A tryptophan sits on a loop of this target, flanked by a glutamine and a glycine. The target comes from the dihydrolipoyllysine-residue acetyltransferase component of a bacterial pyruvate dehydrogenase complex, and the binder is an antibody Fv. All structures and outcomes here come from evaluating computer-generated models, not from measurement.

Target: MKVEVLLPQWGMGMSEGTITSWLKKVGDRVQEDEPLAEIEAEKATQELESPAAGTLAEILVEEGQETKVRTVIAIIETD

Starting antibody: VH: EVQLVESGGGLVQPGGSLRLSCAASGYTISTHRMNWVRQAPGKGLEWMGWIHAIFDQTIYADSVKGRFTFSLDTSKSTAYLQMNSLRAEDTAVYYCARASDYFGLRYWGQGTLVTVSS VL: DIQMTQSPSSLSASVGDRVTITCKASQNVNKFLAWYQQKPGKAPKALIYSASRLQSGVPYRFSGSGSGTDFTLTISSLQPEDFATYYCQQYDSDPYTFGQGTKVEIK

Structure prediction before any mutation:
């Protein structure tokens, strides 16, 4: 089963964020709530946590690319 | 495991003030929105707003804006709800709940009862 | 503000029945829709997130469907412990809003 990882909207005025670092690679096993990436938004950086346990199957947005909130940025394959 | 425990509820007179606490464990309190939700006796759930420490942002529902204040003490892993100018219609069970864009309000405390009455 | 309207407001059903509760949003909330169960005297319990995803530990007889404005919670075979009030909630945009609740009574 595929779970889409979205760029989160943490703040009310947040329209974009930038992935400053991917903390996992395609093929890595991840747990629910495990950090996947660091995201910079509104002059703060926070870790994005995995929504599901599984395998990080795809990374769709590169580091340094300003990206709209709720854009699909990665795919987790569960089972 | 994530746990949330509210405290500080009780009986208070109209016009009074009360501070509720939400002790969080099993995660770093600053990483997620902390929501407050209340439920008047026999009524539905009413979202009151949220606070997110890292982005220093709070959002209040219109029903509590100006009278209620959310805060966090990250060193104590505790969220606070300061209630001022309390009214009879503020009588409710007050819950804290952790949210994310993905899970909604996944983790809830047990609630604490606030009764506003003469 | 986005209004969330549940139907029905209450229902009675027998053990083993298929129960369907609907939730309609006044504007598009994409898939940012959750369902909660609340038993008398207890805190709400999360059942469904992202319209259709089961929260951990929730029995498989619960399922959610829909996107946009029309959402459904289904209990495939009602059990005695499913007597509760069910709430939908959108978390697409602030202010987050709950439906008015649906009380499910077992007969």

HC and LC mark the antibody's heavy and light chains, each numbered sequentially. Residues without a chain label belong to the target. Each trial alters the parent, the best design so far.

## Trial 1: HC 106

HC Arg106, in CDR-H3, forms a salt bridge with Glu32. How does HC Arg106Lys stack up against the parent?

Prediction: ahead of it. Lysine keeps the bridge, while HC Arg98 loses its own with Asp33. These contacts don't explain the gain, but the change carries forward.

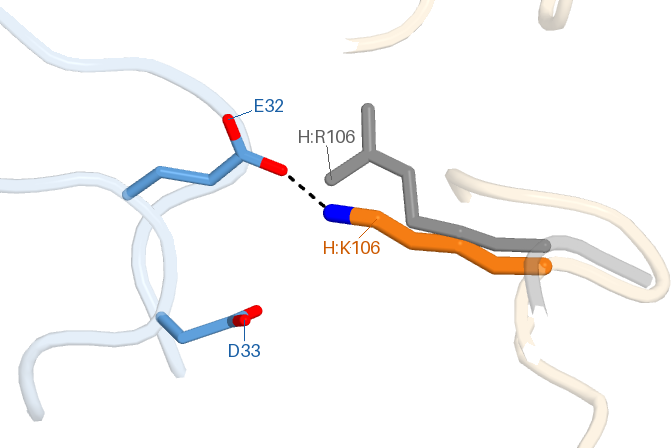
HC Arg106Lys near Glu32 and Asp33, with the old side chain gray, the new one orange and target residues blue. Here and below, any dashes link polar atoms that lie close in one sampled model; the text goes by what most predictions agree on, which may be fewer bonds.

## Trial 2: HC 57, 59 and 101

HC Gln57 and HC Ile59, in CDR-H2, rest against Met12, the glutamine also touching Gly11 and hydrogen-bonding to Met12's backbone. HC Asp101, in CDR-H3, contacts Pro8 and bonds to Gln9's backbone. Could HC Gln57Phe, HC Ile59Ala and HC Asp101Gly together tighten the hold?

Prediction: no, a far looser hold. No reliable binding arrangement emerges. Lost hydrogen bonds and packing may both matter, but no single change can be blamed.

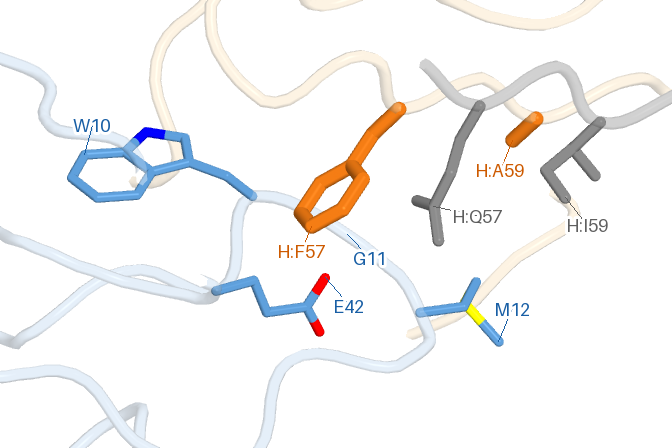
HC Gln57Phe and HC Ile59Ala near Trp10, Gly11 and Met12.

## Trial 3: HC 33, HC 101 and LC 92

HC Arg33, in CDR-H1, hydrogen-bonds to Trp10's backbone, and HC Asp101 to Gln9's. LC Asp92, in CDR-L3, pairs with Arg70. With HC Arg33Phe, HC Asp101Gly and LC Asp92Tyr, does the antibody bind more tightly?

Prediction: no, far less tightly. The model cannot place it with confidence, plausibly because several polar anchors go at once.

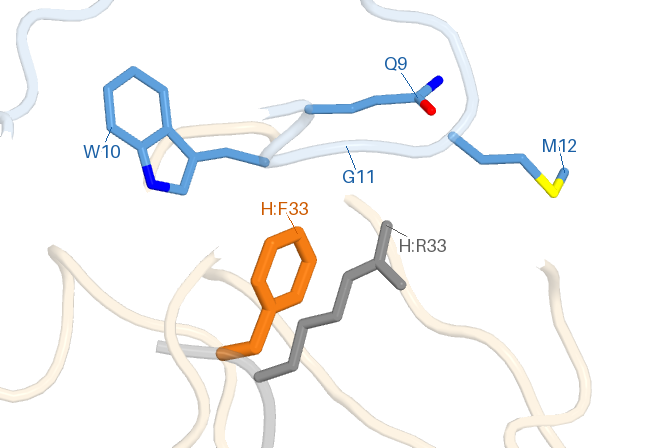
HC Arg33Phe beside the loop from Gln9 to Met12.

## Trial 4: LC 92

LC Asp92 holds Arg70 by a salt bridge and a hydrogen bond from its own backbone. Would LC Asp92Asn bind better or worse?

Prediction: about the same. Asparagine keeps the backbone bond and replaces the bridge with a hydrogen bond, suggesting the charge is dispensable. Elsewhere, HC Tyr107 loses a bond to Asp33. The parent stays.

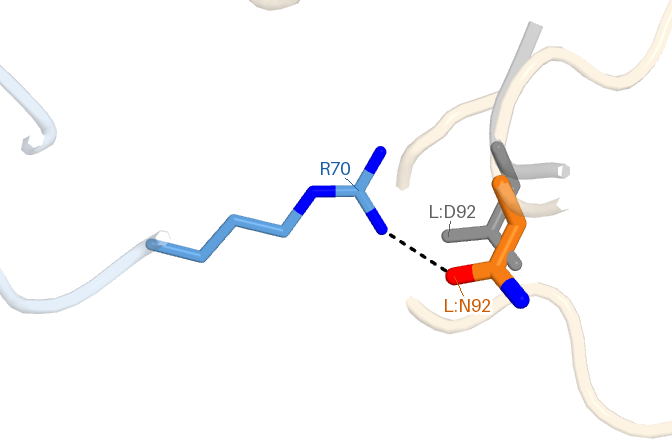
LC Asp92Asn beside Arg70.

## Trial 5: HC 101

HC Asp101 lies against Pro8 and Gln9, bonding to the latter's backbone. Does HC Asp101Glu make a stronger binder?

Prediction: no, an equivalent one. The longer side chain keeps Pro8 and reaches Arg70 for a salt bridge, while HC Arg33 takes over bonding to Gln9. The trade appears even, and aspartate remains.

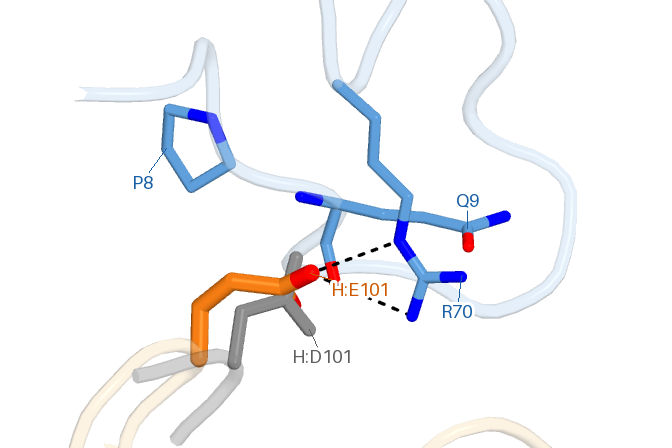
HC Asp101Glu with Pro8, Gln9 and Arg70.

## Trial 6: HC 103

HC Phe103, in CDR-H3, leans on Glu32 and Pro51. Where does HC Phe103His stand against the parent?

Prediction: ahead. Histidine keeps both contacts and hydrogen-bonds to Pro51's backbone, which phenylalanine's ring cannot do. That probably helps, as may a regained bond from HC Arg33 to Gln9. This becomes the parent.

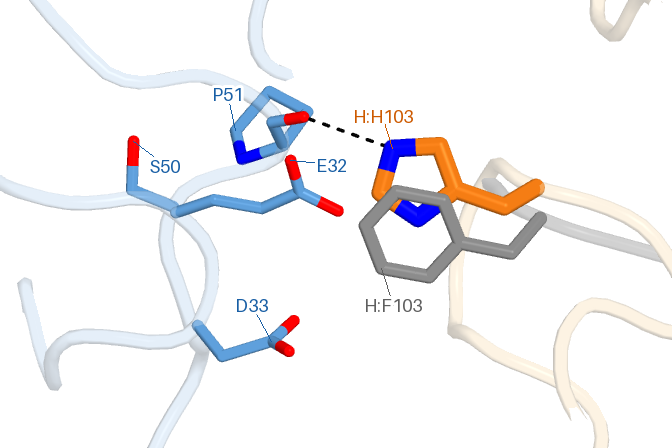
HC Phe103His near Glu32 and Pro51.

## Trial 7: HC 102

HC Tyr102, in CDR-H3, nestles against Leu6, Leu48 and Pro51 and hydrogen-bonds to Leu6's backbone. Could HC Tyr102Leu give a tighter hold?

Prediction: no, a looser one. Leucine still touches Leu6 and Pro51 but loses Leu48 and the hydrogen bond. Even this greasy patch seems to want a partner for its backbone.

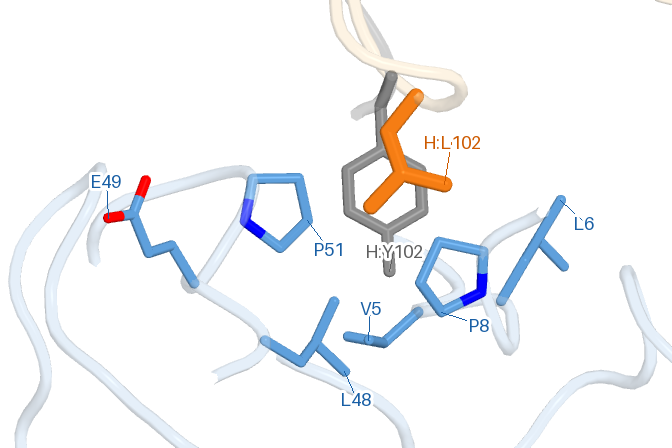
HC Tyr102Leu among Leu6, Leu48 and Pro51.

## Trial 8: HC 107

HC Tyr107, at the end of CDR-H3, only grazes Asp33. Does HC Tyr107Arg bind more tightly?

Prediction: no, about as tightly. Arginine finds no lasting contact despite the nearby acid, so tyrosine stays.

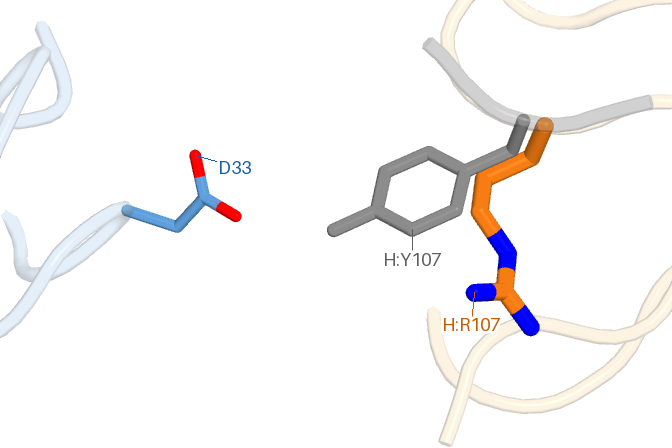
HC Tyr107Arg near Asp33.

## Trial 9: HC 31

HC Thr31, in CDR-H1, hydrogen-bonds to Gln46 through its own backbone. Would HC Thr31Ser bind better or worse?

Prediction: neither. Serine makes the same bond, which presumably has no need of threonine's methyl group. The parent stands.

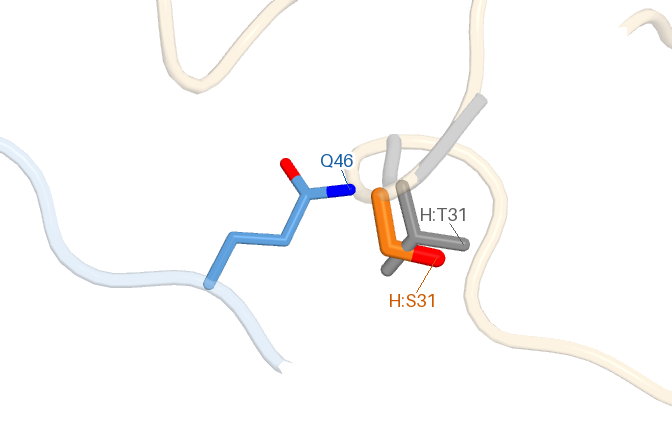
HC Thr31Ser beside Gln46.

## Trial 10: HC 55

HC Phe55, in CDR-H2, presses against Trp10, Ala41, Ala44 and Gln46. Is the HC Phe55Gly variant a stronger binder?

Prediction: no, far weaker. The model finds no dependable fit. Removing the ring likely uncovers a hydrophobic patch, and glycine may also loosen the antibody's loop.

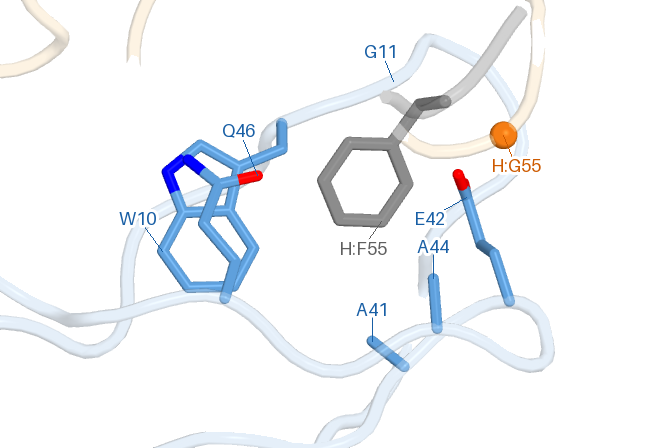
HC Phe55Gly with Trp10, Ala41, Ala44 and Gln46.

## Trial 11: HC 56

Next door, HC Asp56 makes no consistent contact with the target. How does HC Asp56Ser compare with the parent?

Prediction: roughly level. Serine stays clear of the target too, and LC Asp94 slips off Met12 at no apparent cost. The change is not kept.

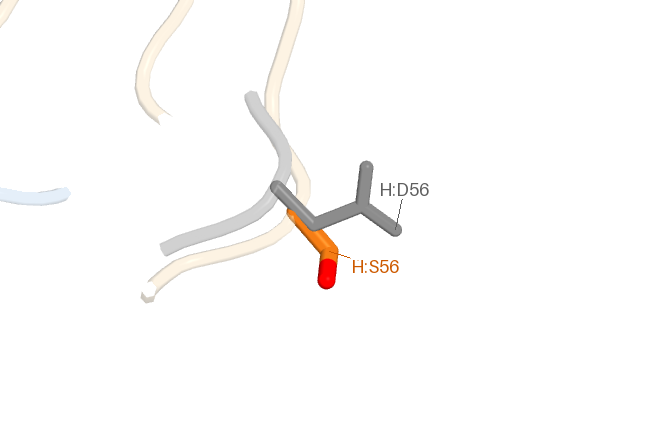
HC Asp56Ser, with no target residue close enough to draw.

## Trial 12: HC 54

HC Ile54, also in CDR-H2, rests on Gln46. Could HC Ile54Asn tighten the hold?

Prediction: yes, a tighter hold. Asparagine hydrogen-bonds to Gln46, and HC Phe55 gains contact with Gly11 and Met14. An amide probably suits the polar glutamine better than a hydrocarbon does. The change carries forward.

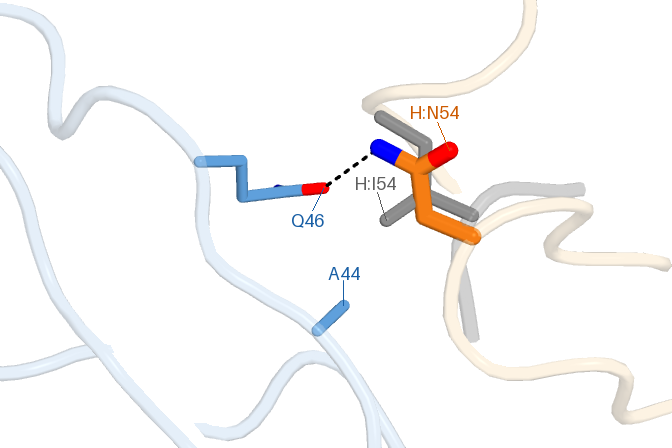
HC Ile54Asn near Ala44 and Gln46.

## Trial 13: HC 52

HC His52, in CDR-H2, lies against Trp10. Does HC His52Phe bind more tightly?

Prediction: yes, more tightly. Phenylalanine keeps that contact, and its larger, less polar ring may suit tryptophan better. HC Phe55 trades Met14 for Gln46, while HC Asp101 bonds to Glu49's backbone despite their like charges. This is the new parent.

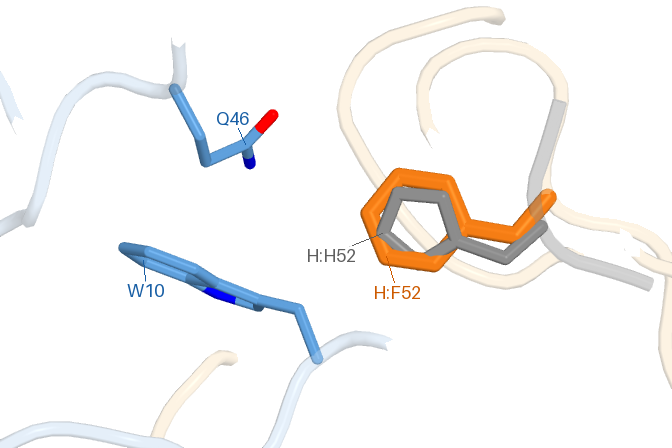
HC His52Phe with Trp10 and Gln46.

## Trial 14: HC 102, LC 53 and LC 55

HC Tyr102 touches Leu6, Pro8 and Pro51 and bonds to Leu6's backbone. In CDR-L2, LC Arg53 lies on Met1 and Val3, while LC Gln55 has no regular partner. Would HC Tyr102His, LC Arg53Ile and LC Gln55Glu together bind better or worse?

Prediction: better. Histidine preserves the backbone bond and touches Val5, Leu6 and Pro51, though HC His103 loses its packing. Isoleucine covers Met1 and Val3, a plausible hydrophobic match. Glutamate lands near Glu32, where repulsion is possible. All three carry forward, their separate effects unknown.

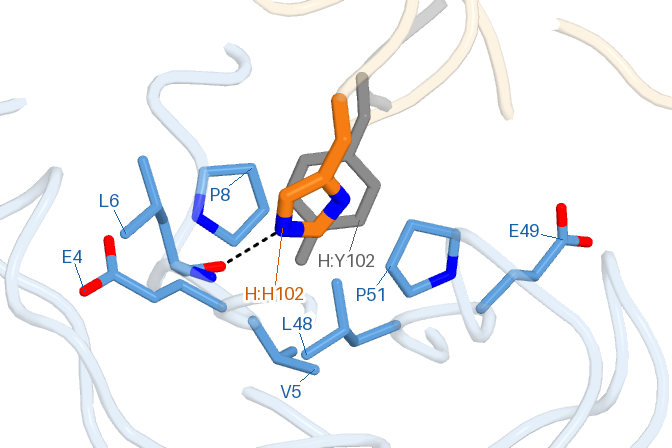
HC Tyr102His among Val5, Leu6, Pro8 and Pro51.

## Trial 15: HC 31

HC Thr31 still bonds to Gln46 through its backbone. In this parent, does HC Thr31Ser make a stronger binder?

Prediction: no, an equivalent one. The bond persists, and new contacts from HC Asn54 to Thr45's backbone and HC Phe55 to Gln46 bring no clear gain. Threonine stays.

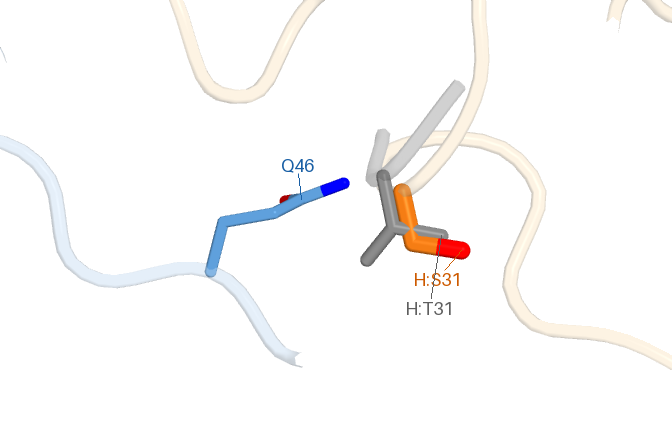
HC Thr31Ser next to Gln46.

## Trial 16: HC 52, LC 49 and LC 92

HC Phe52 contacts Trp10 and Gln46, framework residue LC Tyr49 hydrogen-bonds to Pro51's backbone, and LC Asp92 holds Arg70. How do HC Phe52Met, LC Tyr49Leu and LC Asp92Tyr together stack up?

Prediction: far behind the parent. The antibody shifts on the target. Methionine moves to Leu6, leucine has no stable contact, and tyrosine meets Glu66, Thr67, Lys68 and Thr71. These new contacts apparently cannot replace the old ones, though the fault cannot be assigned to one change.

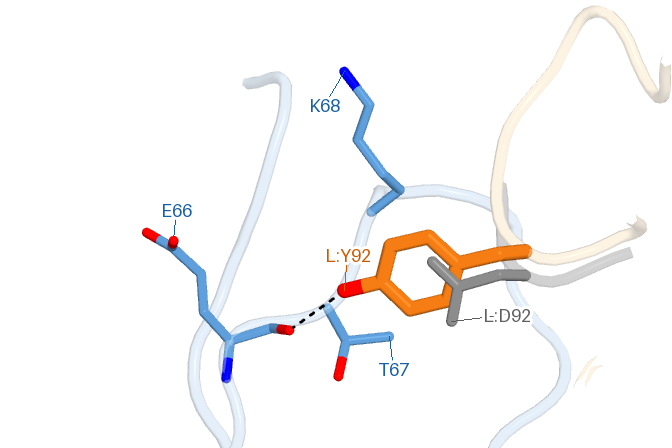
LC Asp92Tyr near Glu66, Thr67 and Lys68, with the old binder overlaid on the new pose.

## The resulting design

The best design comes from trial 14, with a confidently modelled interface and far better predicted binding than the start. It carries HC His52Phe, HC Ile54Asn, HC Tyr102His, HC Phe103His, HC Arg106Lys, LC Arg53Ile and LC Gln55Glu.

Final antibody: VH: EVQLVESGGGLVQPGGSLRLSCAASGYTISTHRMNWVRQAPGKGLEWMGWIFANFDQTIYADSVKGRFTFSLDTSKSTAYLQMNSLRAEDTAVYYCARASDHHGLKYWGQGTLVTVSS VL: DIQMTQSPSSLSASVGDRVTITCKASQNVNKFLAWYQQKPGKAPKALIYSASILESGVPYRFSGSGSGTDFTLTISSLQPEDFATYYCQQYDSDPYTFGQGTKVEIK

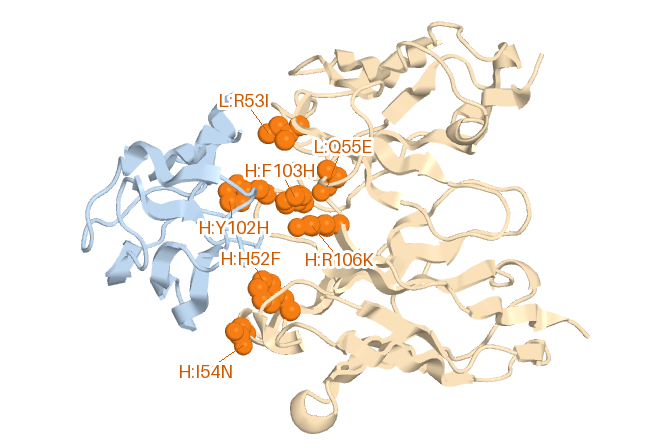
The final complex, target pale blue and antibody pale orange, with changed side chains as orange spheres.

## What this target wants

The predictions favor phenylalanines at HC 52 and 55 against Trp10, and an amide at HC 54 for Gln46. At HC 102 and 103, they favor rings that can hydrogen-bond to the backbone of Leu6 and Pro51. Lysine is preferred over arginine at HC 106, opposite Glu32. HC 101 accepts either acid, and LC 92 takes aspartate or asparagine facing Arg70. The swaps tried at HC 31, 56 and 107 matter little.

The models argue against glycine at HC 55 and leucine at HC 102. They also discourage stripping out several polar contacts at once, such as those of HC Arg33, HC Gln57 and HC Asp101 with the tryptophan's loop.